Nanobody designs against a bacterial thioesterase

The target was a bacterial thioesterase, or possibly one domain of it: MMDGYYAVAFSAGVDAFMDRVGLDTAYRARSHGTIYTAEMHIVYLRELKAGDPLRLTGQLLGYDPKRIHLFIALHHDAENFLAATAELMLLHINQDERRVAPLPPDILTSLERLSEAHAQLPMPPQVGRKISLTR

The starting binder was a nanobody, numbered sequentially along its chain: EVQLAESGGGLVEPGGSLRLSCAASGRASRIYVMGWGRQAPGKQRELVATIADTGEIHYVDSVKGRFTISRDNAKNTVYLQMNSLKPEDTAVYYCNALYAEFPFILIYSWGQGTQVTVSS

Computed backbone of the complex, before any changes:
């Protein structure tokens, strides 16, 4: 499996999350705010091949006024196995000032509602996983 | 669910050109990425080119400078202009799309393919 294939999928997953919470293309155009990926940790669990149908889902792990902690799961859609995961720290950036900036209140309200909806989901075992020989 | 319909394949001589198109139909709130893969006889399928709805493009090295991907977001249609075709470009070409079916649920699916044959 080519690494570019995973990168395209996870990038679209972040875009879909941003759409869900109101950080869409229109928001970025009018506010000059955007999301920067500060950290991404990918775990590869099973091989995917070009041609495989895929399904991505997202889980909000946490947030504060400037940062979003996101988890994305990548499944083979037909065989229904978990193929890879991404754990991300996202920063809200004011592009004009090139600085971390607080999220606006309507976005924070959307994140609060999503956080409440996701509160009952189990913590994925890949979250916080460090590279180690003792797995 | 989104359906993908490829067209434009055929037989062409080396050095020739073909233009593939693929229309996406069905329900999607946003189609984030459209693209093309190909599968030659006896080989694994490989990605060829992708284009995001925001305009970001990627090509595999073997086609850079010869193939051009473009996209009409209003028609949910992706195109692959293939110039300077070589026998090694002979393959079934498959359209693909990564789209939102529901909030936080993205599907990446493939079309049925169109045959491209480059021979004298």
């Amino acid at each position: 499996m080519m690494d570019g294939y995973y990168a395209v999928a996870f990038s679209a997953g972040v875009d879909a999350f941003m759409d869900r919470v109101g950080l869409d293309t229109a928001y970025r155009a009018r506010s000059h705010g955007t999301i920067y990926t500060a950290e991404m940790h990918i775990v590869y669990l099973r091989e995917l091949k070009a041609g495989d149908p895929l399904r991505l889902t997202g889980q909000l792990l946490g947030y504060d006024p400037k940062r979003i902690h996101l988890f994305i799961a990548l499944h083979h859609d037909a065989e229904n196995f978990l193929a890879a995961t991404a754990e991300l720290m996202l920063l809200h950036i004011n592009q004009d000032e090139r600085r971390v900036a607080p999220l606006p209140p309507d976005i924070l309200t959307s994140l609060e509602r999503l956080s409440e909806a996701h509160a009952q989901l189990p913590m994925p075992p890949q979250v916080g996983r460090k590279i180690s020989l003792t797995r | 669910e989104v359906q993908l319909a490829e067209s434009g394949g055929g037989l062409v001589e080396p050095g020739g050109s073909l233009r593939l198109s693929c229309a996406a139909s069905g329900r999607a709130s946003r189609i984030y990425v459209m693209g093309w893969g190909r599968q030659a006889p006896g080989k694994q399928r490989e990605l060829v080119a992708t284009i995001a709805d925001t305009g970001e493009i990627h090509y595999v090295d073997s086609v850079k400078g010869r193939f051009t991907i473009s996209r009409d977001n209003a028609k949910n249609t992706v195109y692959l202009q293939m110039n300077s075709l070589k026998p090694e470009d002979t393959a079934v070409y498959y359209c693909n799309a990564l789209y939102a079916e529901f909030p936080f649920i993205l599907i990446y699916s493939w079309g049925q393919g169109t045959q491209v044959t480059v021979s004298s």

All structures were modelled, and the effects on binding were predicted from those models rather than measured.

The first mutant, L106→M in CDR3, was a far poorer predicted binder than the starting design. The binder's L106 had rested against target helix residues A12 and A16 while its backbone hydrogen-bonded to target strand residue L56. With methionine, no reliable complex emerged. Both side chains are hydrophobic, so leucine's branched shape may have mattered.

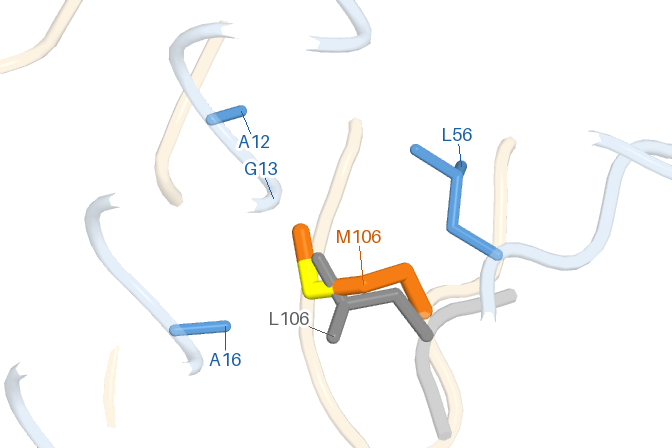
L106→M near target A12, A16 and L56, with the old side chain gray, the new one orange and target residues blue. Throughout, dashed lines are the polar contacts of just the one model drawn; some don't hold up in repeat predictions, and the text doesn't count them.

R30→Y/L98→V was predicted to be very harmful. In CDR1, R30 had formed a salt bridge with target D19, and in CDR3, L98 had touched target A12. Tyrosine removed the charge and valine shortened the reach. The model could not place this mutant with confidence, and the two effects could not be separated.

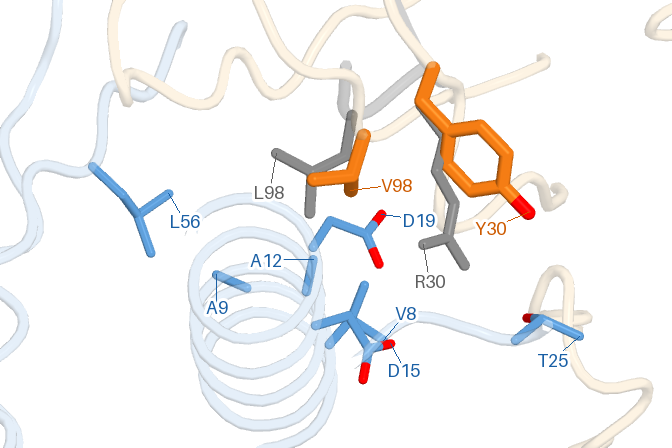
R30→Y/L98→V with target residues including A12, D15 and D19.

L106→K gave a much poorer predicted binder, with no dependable pose. Lysine would have brought a charge to the spot where leucine met target A12 and A16, whose methyl groups could offer it no compensation.

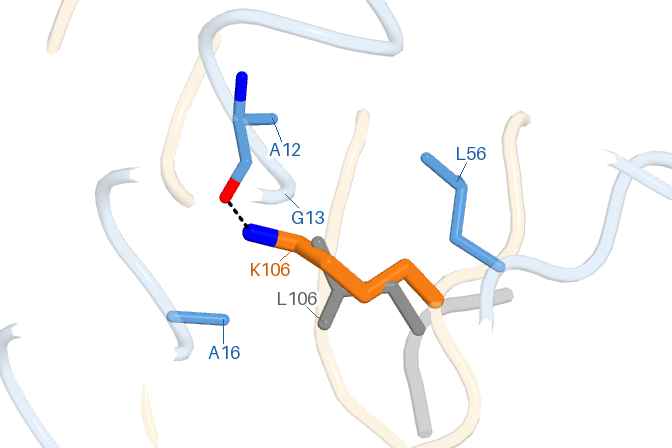
L106→K beside target A12, G13, A16 and L56.

The prediction for R30→G/L106→V was also strongly harmful. Glycine could not keep the salt bridge to target D19, and the shorter valine may have fallen short of the target alanines. Either could have contributed, and the binding mode was too uncertain to show which.

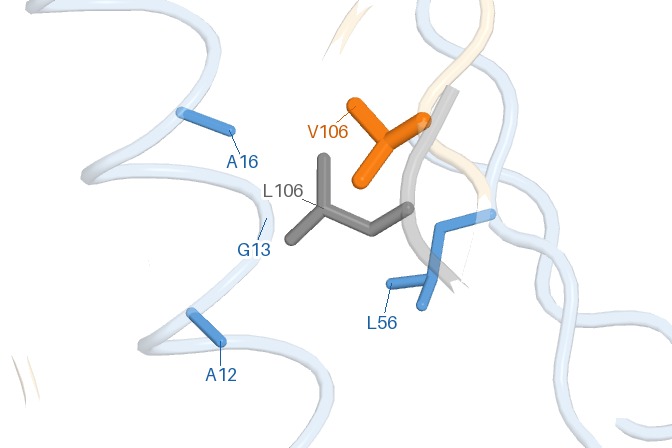
L106→V, from the double mutant, near target A12, A16 and L56.

Y32→N/V33→M, both in CDR1, made a far poorer predicted binder. Y32 had lain across target helix residues A12, D15, A16 and D19, hydrogen-bonding to D19, while V33 touched target V8. Asparagine offered less surface and reach, and methionine needed more room. No convincing complex was found, and neither mutation could be singled out.

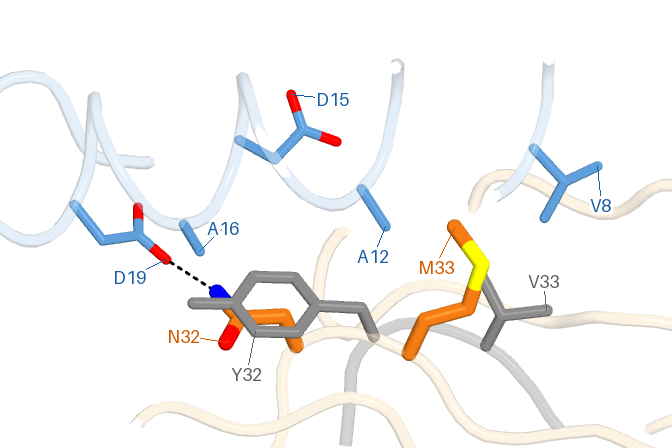
Y32→N/V33→M with target V8, A12, D15, A16 and D19.

R30→K/I107→K was predicted to be helpful. K30 kept the salt bridge to target D19, with less other contact there, and the arginine's close approach to the like-charged target R28 was gone. In CDR3, K107 lay against target R55 as isoleucine had, but also formed a salt bridge with target loop residue D77. Both charge changes were plausible benefits, though neither was tested alone. This mutant became the current lead.

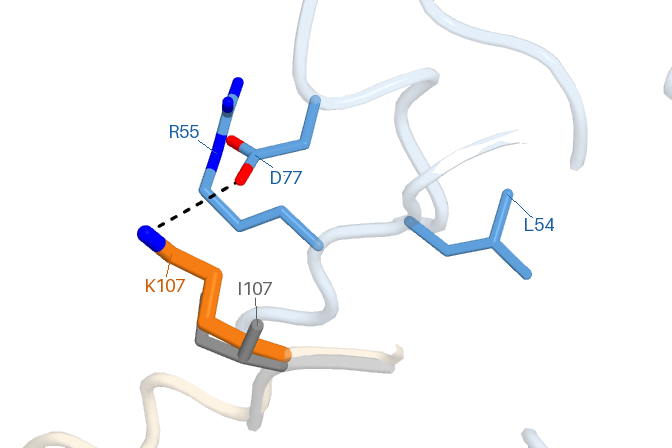
I107→K, from the double mutant, beside target L54, R55 and D77.

On that background, L106→R was predicted to be very harmful. The lead's leucine touched target A12, A16 and L56, whereas the arginine mutant had no trustworthy pose. A long, charged side chain probably suited this nonpolar spot between helix and strand poorly.

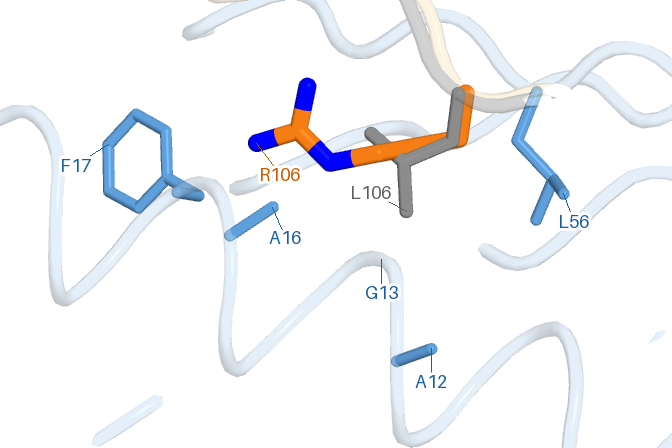
L106→R among target A12, A16, F17 and L56.

F104→L in CDR3 produced a better predicted binder. Phenylalanine had contacted target F17, G58, L114 and H118. Leucine kept F17 and L114, gave up H118 and reached R20. Its backbone also hydrogen-bonded to target G58, a bond present in the starting model but absent from the lead's. The smaller side chain may have let the loop settle against the strand while still filling the hydrophobic site. The mutation was carried into the current lead.

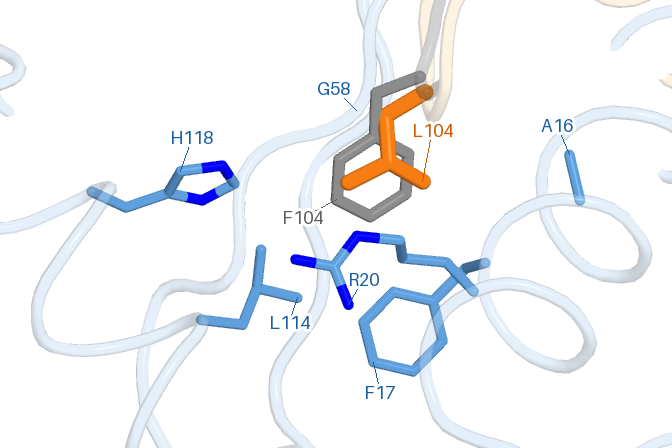
F104→L with target F17, R20, G58, L114 and H118.

I105→V was predicted to be harmless, with no gain either, and was not kept. Both side chains at this CDR3 position only grazed target R55, L56 and T57, so removing a methylene group presumably cost little.

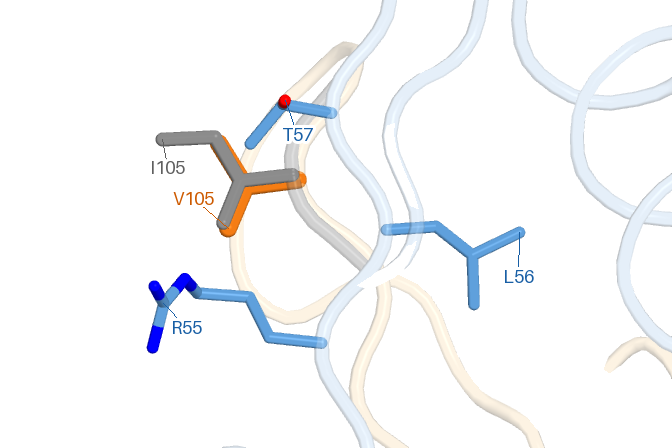
I105→V alongside target R55, L56 and T57.

With Y32→L, the nanobody became a much poorer predicted binder and could not be reliably positioned. Tyrosine had both covered the target helix from A12 to D19 and hydrogen-bonded to D19. Leucine was hydrophobic enough for the alanines, but it lacked the length and polar tip to engage the aspartate, which may explain the loss.

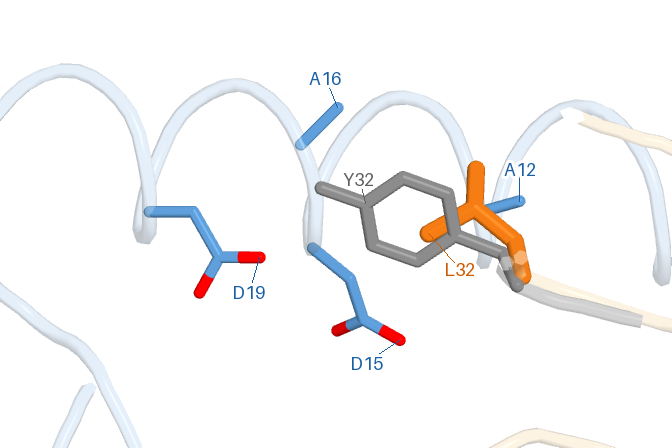
Y32→L, laid onto the earlier design's pose, with target A12, D15, A16 and D19.

L98→G left predicted binding about the same. Leucine had touched target V8 and A12, while glycine made no consistent contact. Elsewhere, binder T50 picked up target V8, and binder D53 moved near the like-charged target D15. Binder L104 lost contact with target F17 and L114, and binder L106 with target A16. The contacts did not explain why these losses cost so little. The lead was unchanged.

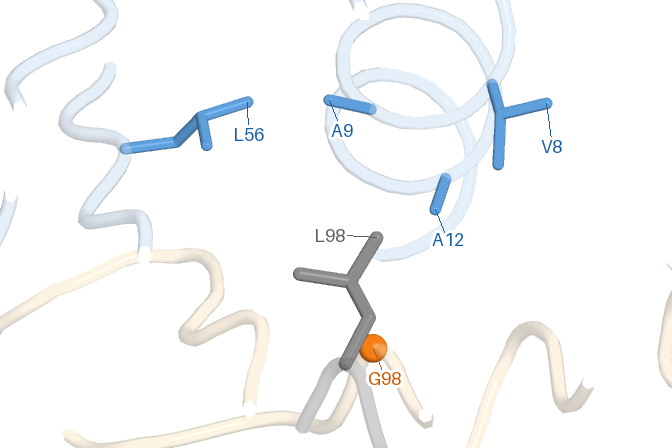
L98→G near target V8, A9 and A12.

L106→K, now made on the current lead, was again predicted to be severely harmful. Leucine's contacts with target A12, A16 and L56 gave way to an unresolved binding mode. The mutations adopted at neighboring binder positions 104 and 107 had apparently made this site no more tolerant of charge.

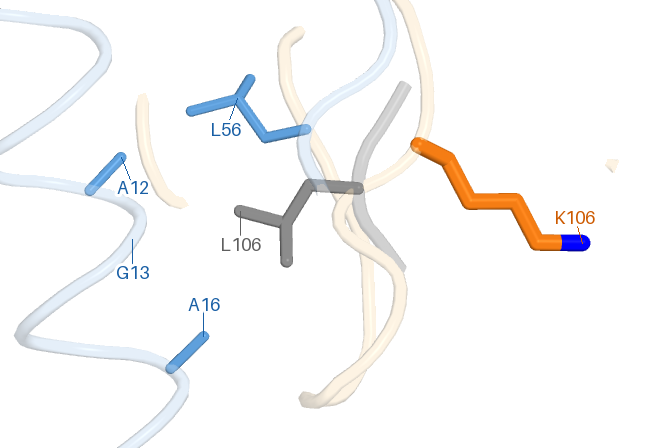
L106→K in the later background, with target A12, G13, A16 and L56.

Y32→R/L104→V was a far poorer predicted binder, for which the model settled on no clear complex. Arginine replaced the ring lying on the target helix, although it could in principle pair with target D19. Valine shortened the side chain that had reached target F17, R20 and L114. This mutant alone could not show which mattered.

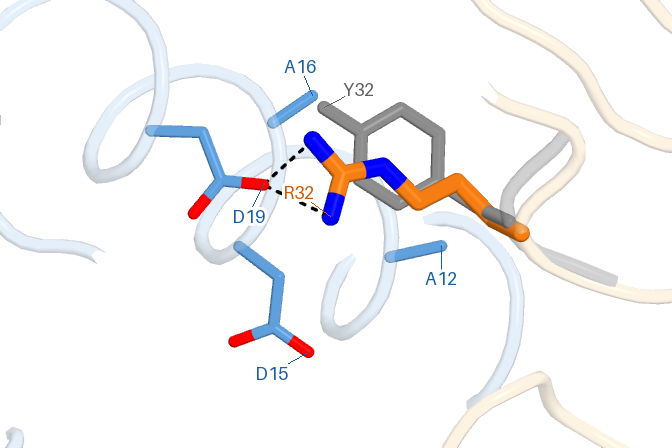
Y32→R, from the double mutant, near target A12, D15, A16 and D19.

The CDR3 mutation Y108→L was predicted to be helpful. Like tyrosine, leucine sat against target Y5 and L54 and made a backbone hydrogen bond to L54. The differences lay elsewhere: binder framework residue L47 gained target M2 and A50, and CDR2 residue T50 gained target Y5. Meanwhile, binder L98 lost target V8 and A12, and binder L106 lost its side contact with target L56. The smaller residue may have let the nanobody's body sit closer to the start of the target helix. This mutant became the current lead.

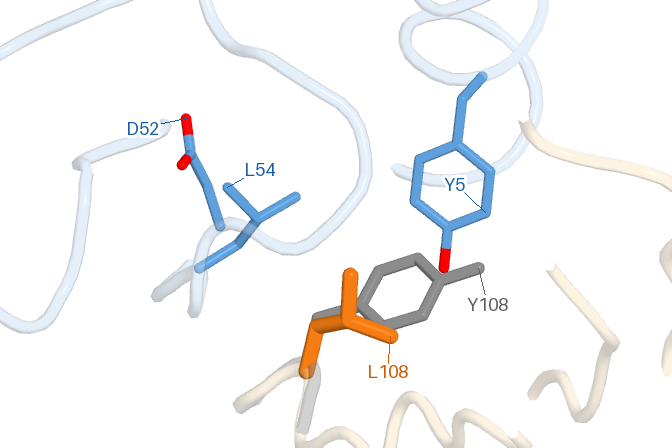
Y108→L beside target Y5, D52 and L54.

Y32→R on its own was predicted to be harmless but no better, and was not adopted. Arginine kept contact with target A12 and A16, lost D15, and replaced the hydrogen bond to D19 with a salt bridge. Its long stem and charged tip seemed to do both of tyrosine's jobs. That cast suspicion on L104→V in the earlier double mutant, although the backgrounds differed at position 108.

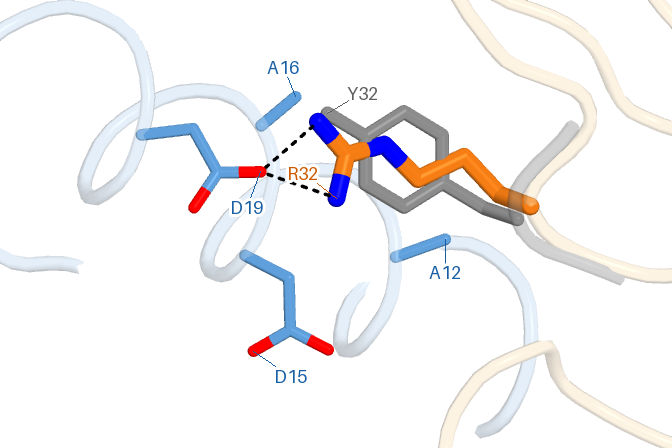
Y32→R with target A12, D15, A16 and D19.

Y32→W/L106→F yielded a much poorer predicted binder. Tryptophan touched target D15 and A16 but lost A12 and the hydrogen bond to D19. Phenylalanine kept the backbone bond to target L56 and touched L56 and A16, but also lost A12. Binder L98 shifted from target A9 to A12, binder T50 left target Y5, and binder D53 moved away from target D15. The larger rings may have disturbed the fit along the helix, though their separate effects were unknown.

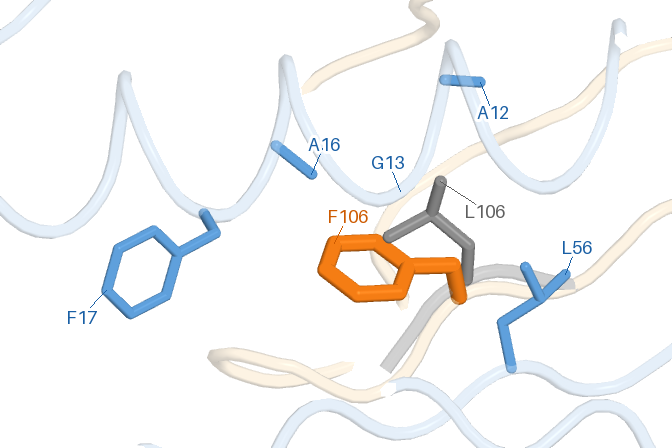
L106→F, from the double mutant, among target A12, A16, F17 and L56.

I105→Y made no real difference to predicted binding and was not kept. Tyrosine retained the contact with target R55 and added T57, but the neighboring binder K107 no longer packed against target R55 and D77. The gain and loss may have offset each other.

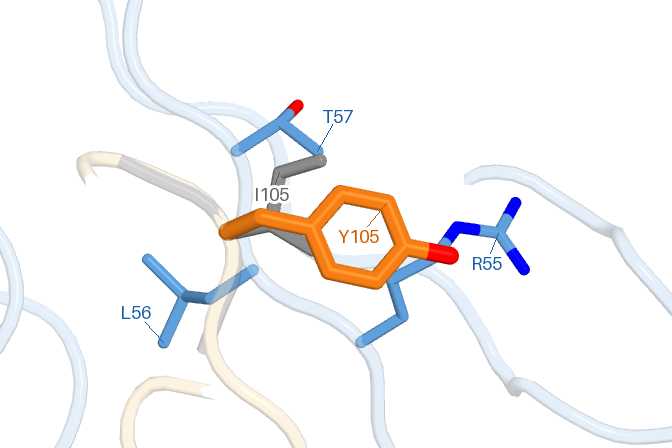
I105→Y alongside target R55, L56 and T57.

The best design overall carried R30→K/F104→L/I107→K/Y108→L. It was a far better predicted binder than the starting nanobody, with a confidently modelled interface.

Its sequence was: EVQLAESGGGLVEPGGSLRLSCAASGRASKIYVMGWGRQAPGKQRELVATIADTGEIHYVDSVKGRFTISRDNAKNTVYLQMNSLKPEDTAVYYCNALYAEFPLILKLSWGQGTQVTVSS

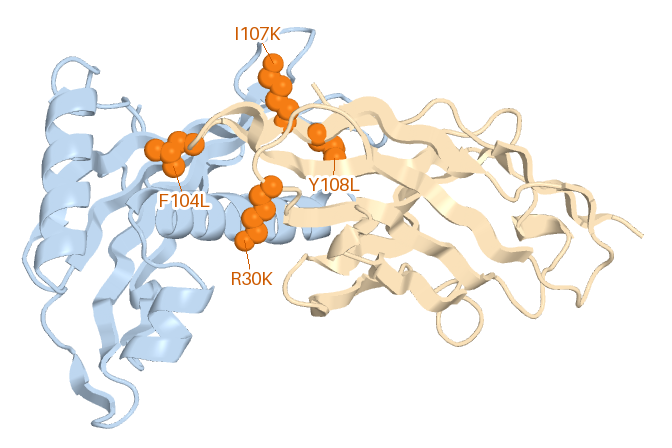
The whole final complex, with the target pale blue, the binder pale orange and side chains that differ from the start as orange spheres.

Overall, the predictions favored a CDR3 running along the target strand, with the backbones of binder residues 104, 106 and 108 hydrogen-bonded to target G58, L56 and L54. Leucine was preferred at all three positions. It outperformed the original aromatic residue at 104, facing target F17 and L114, and at 108, facing target Y5 and L54. Position 106, against target A12 and A16, looked the least forgiving: methionine, lysine and arginine were each predicted to be very harmful, as were double mutants containing valine or phenylalanine.

Around this hydrophobic core, the predictions favored side chains that complemented the target's aspartates. Lysines at binder positions 30 and 107, adopted together, paired with target D19 and D77. Position 32 appeared to need a long side chain that could lie on the helix and offer a polar end to D19, as tyrosine and arginine did. Binder framework residues R45, L47 and W110 contacted the target loop around A50, but were never varied. Position 105 tolerated valine and tyrosine, and position 98 tolerated glycine, all without predicted gain. The changes to avoid were replacing L106, especially with a charged residue, putting a purely nonpolar side chain at 32 and, less certainly, shortening 104 to valine.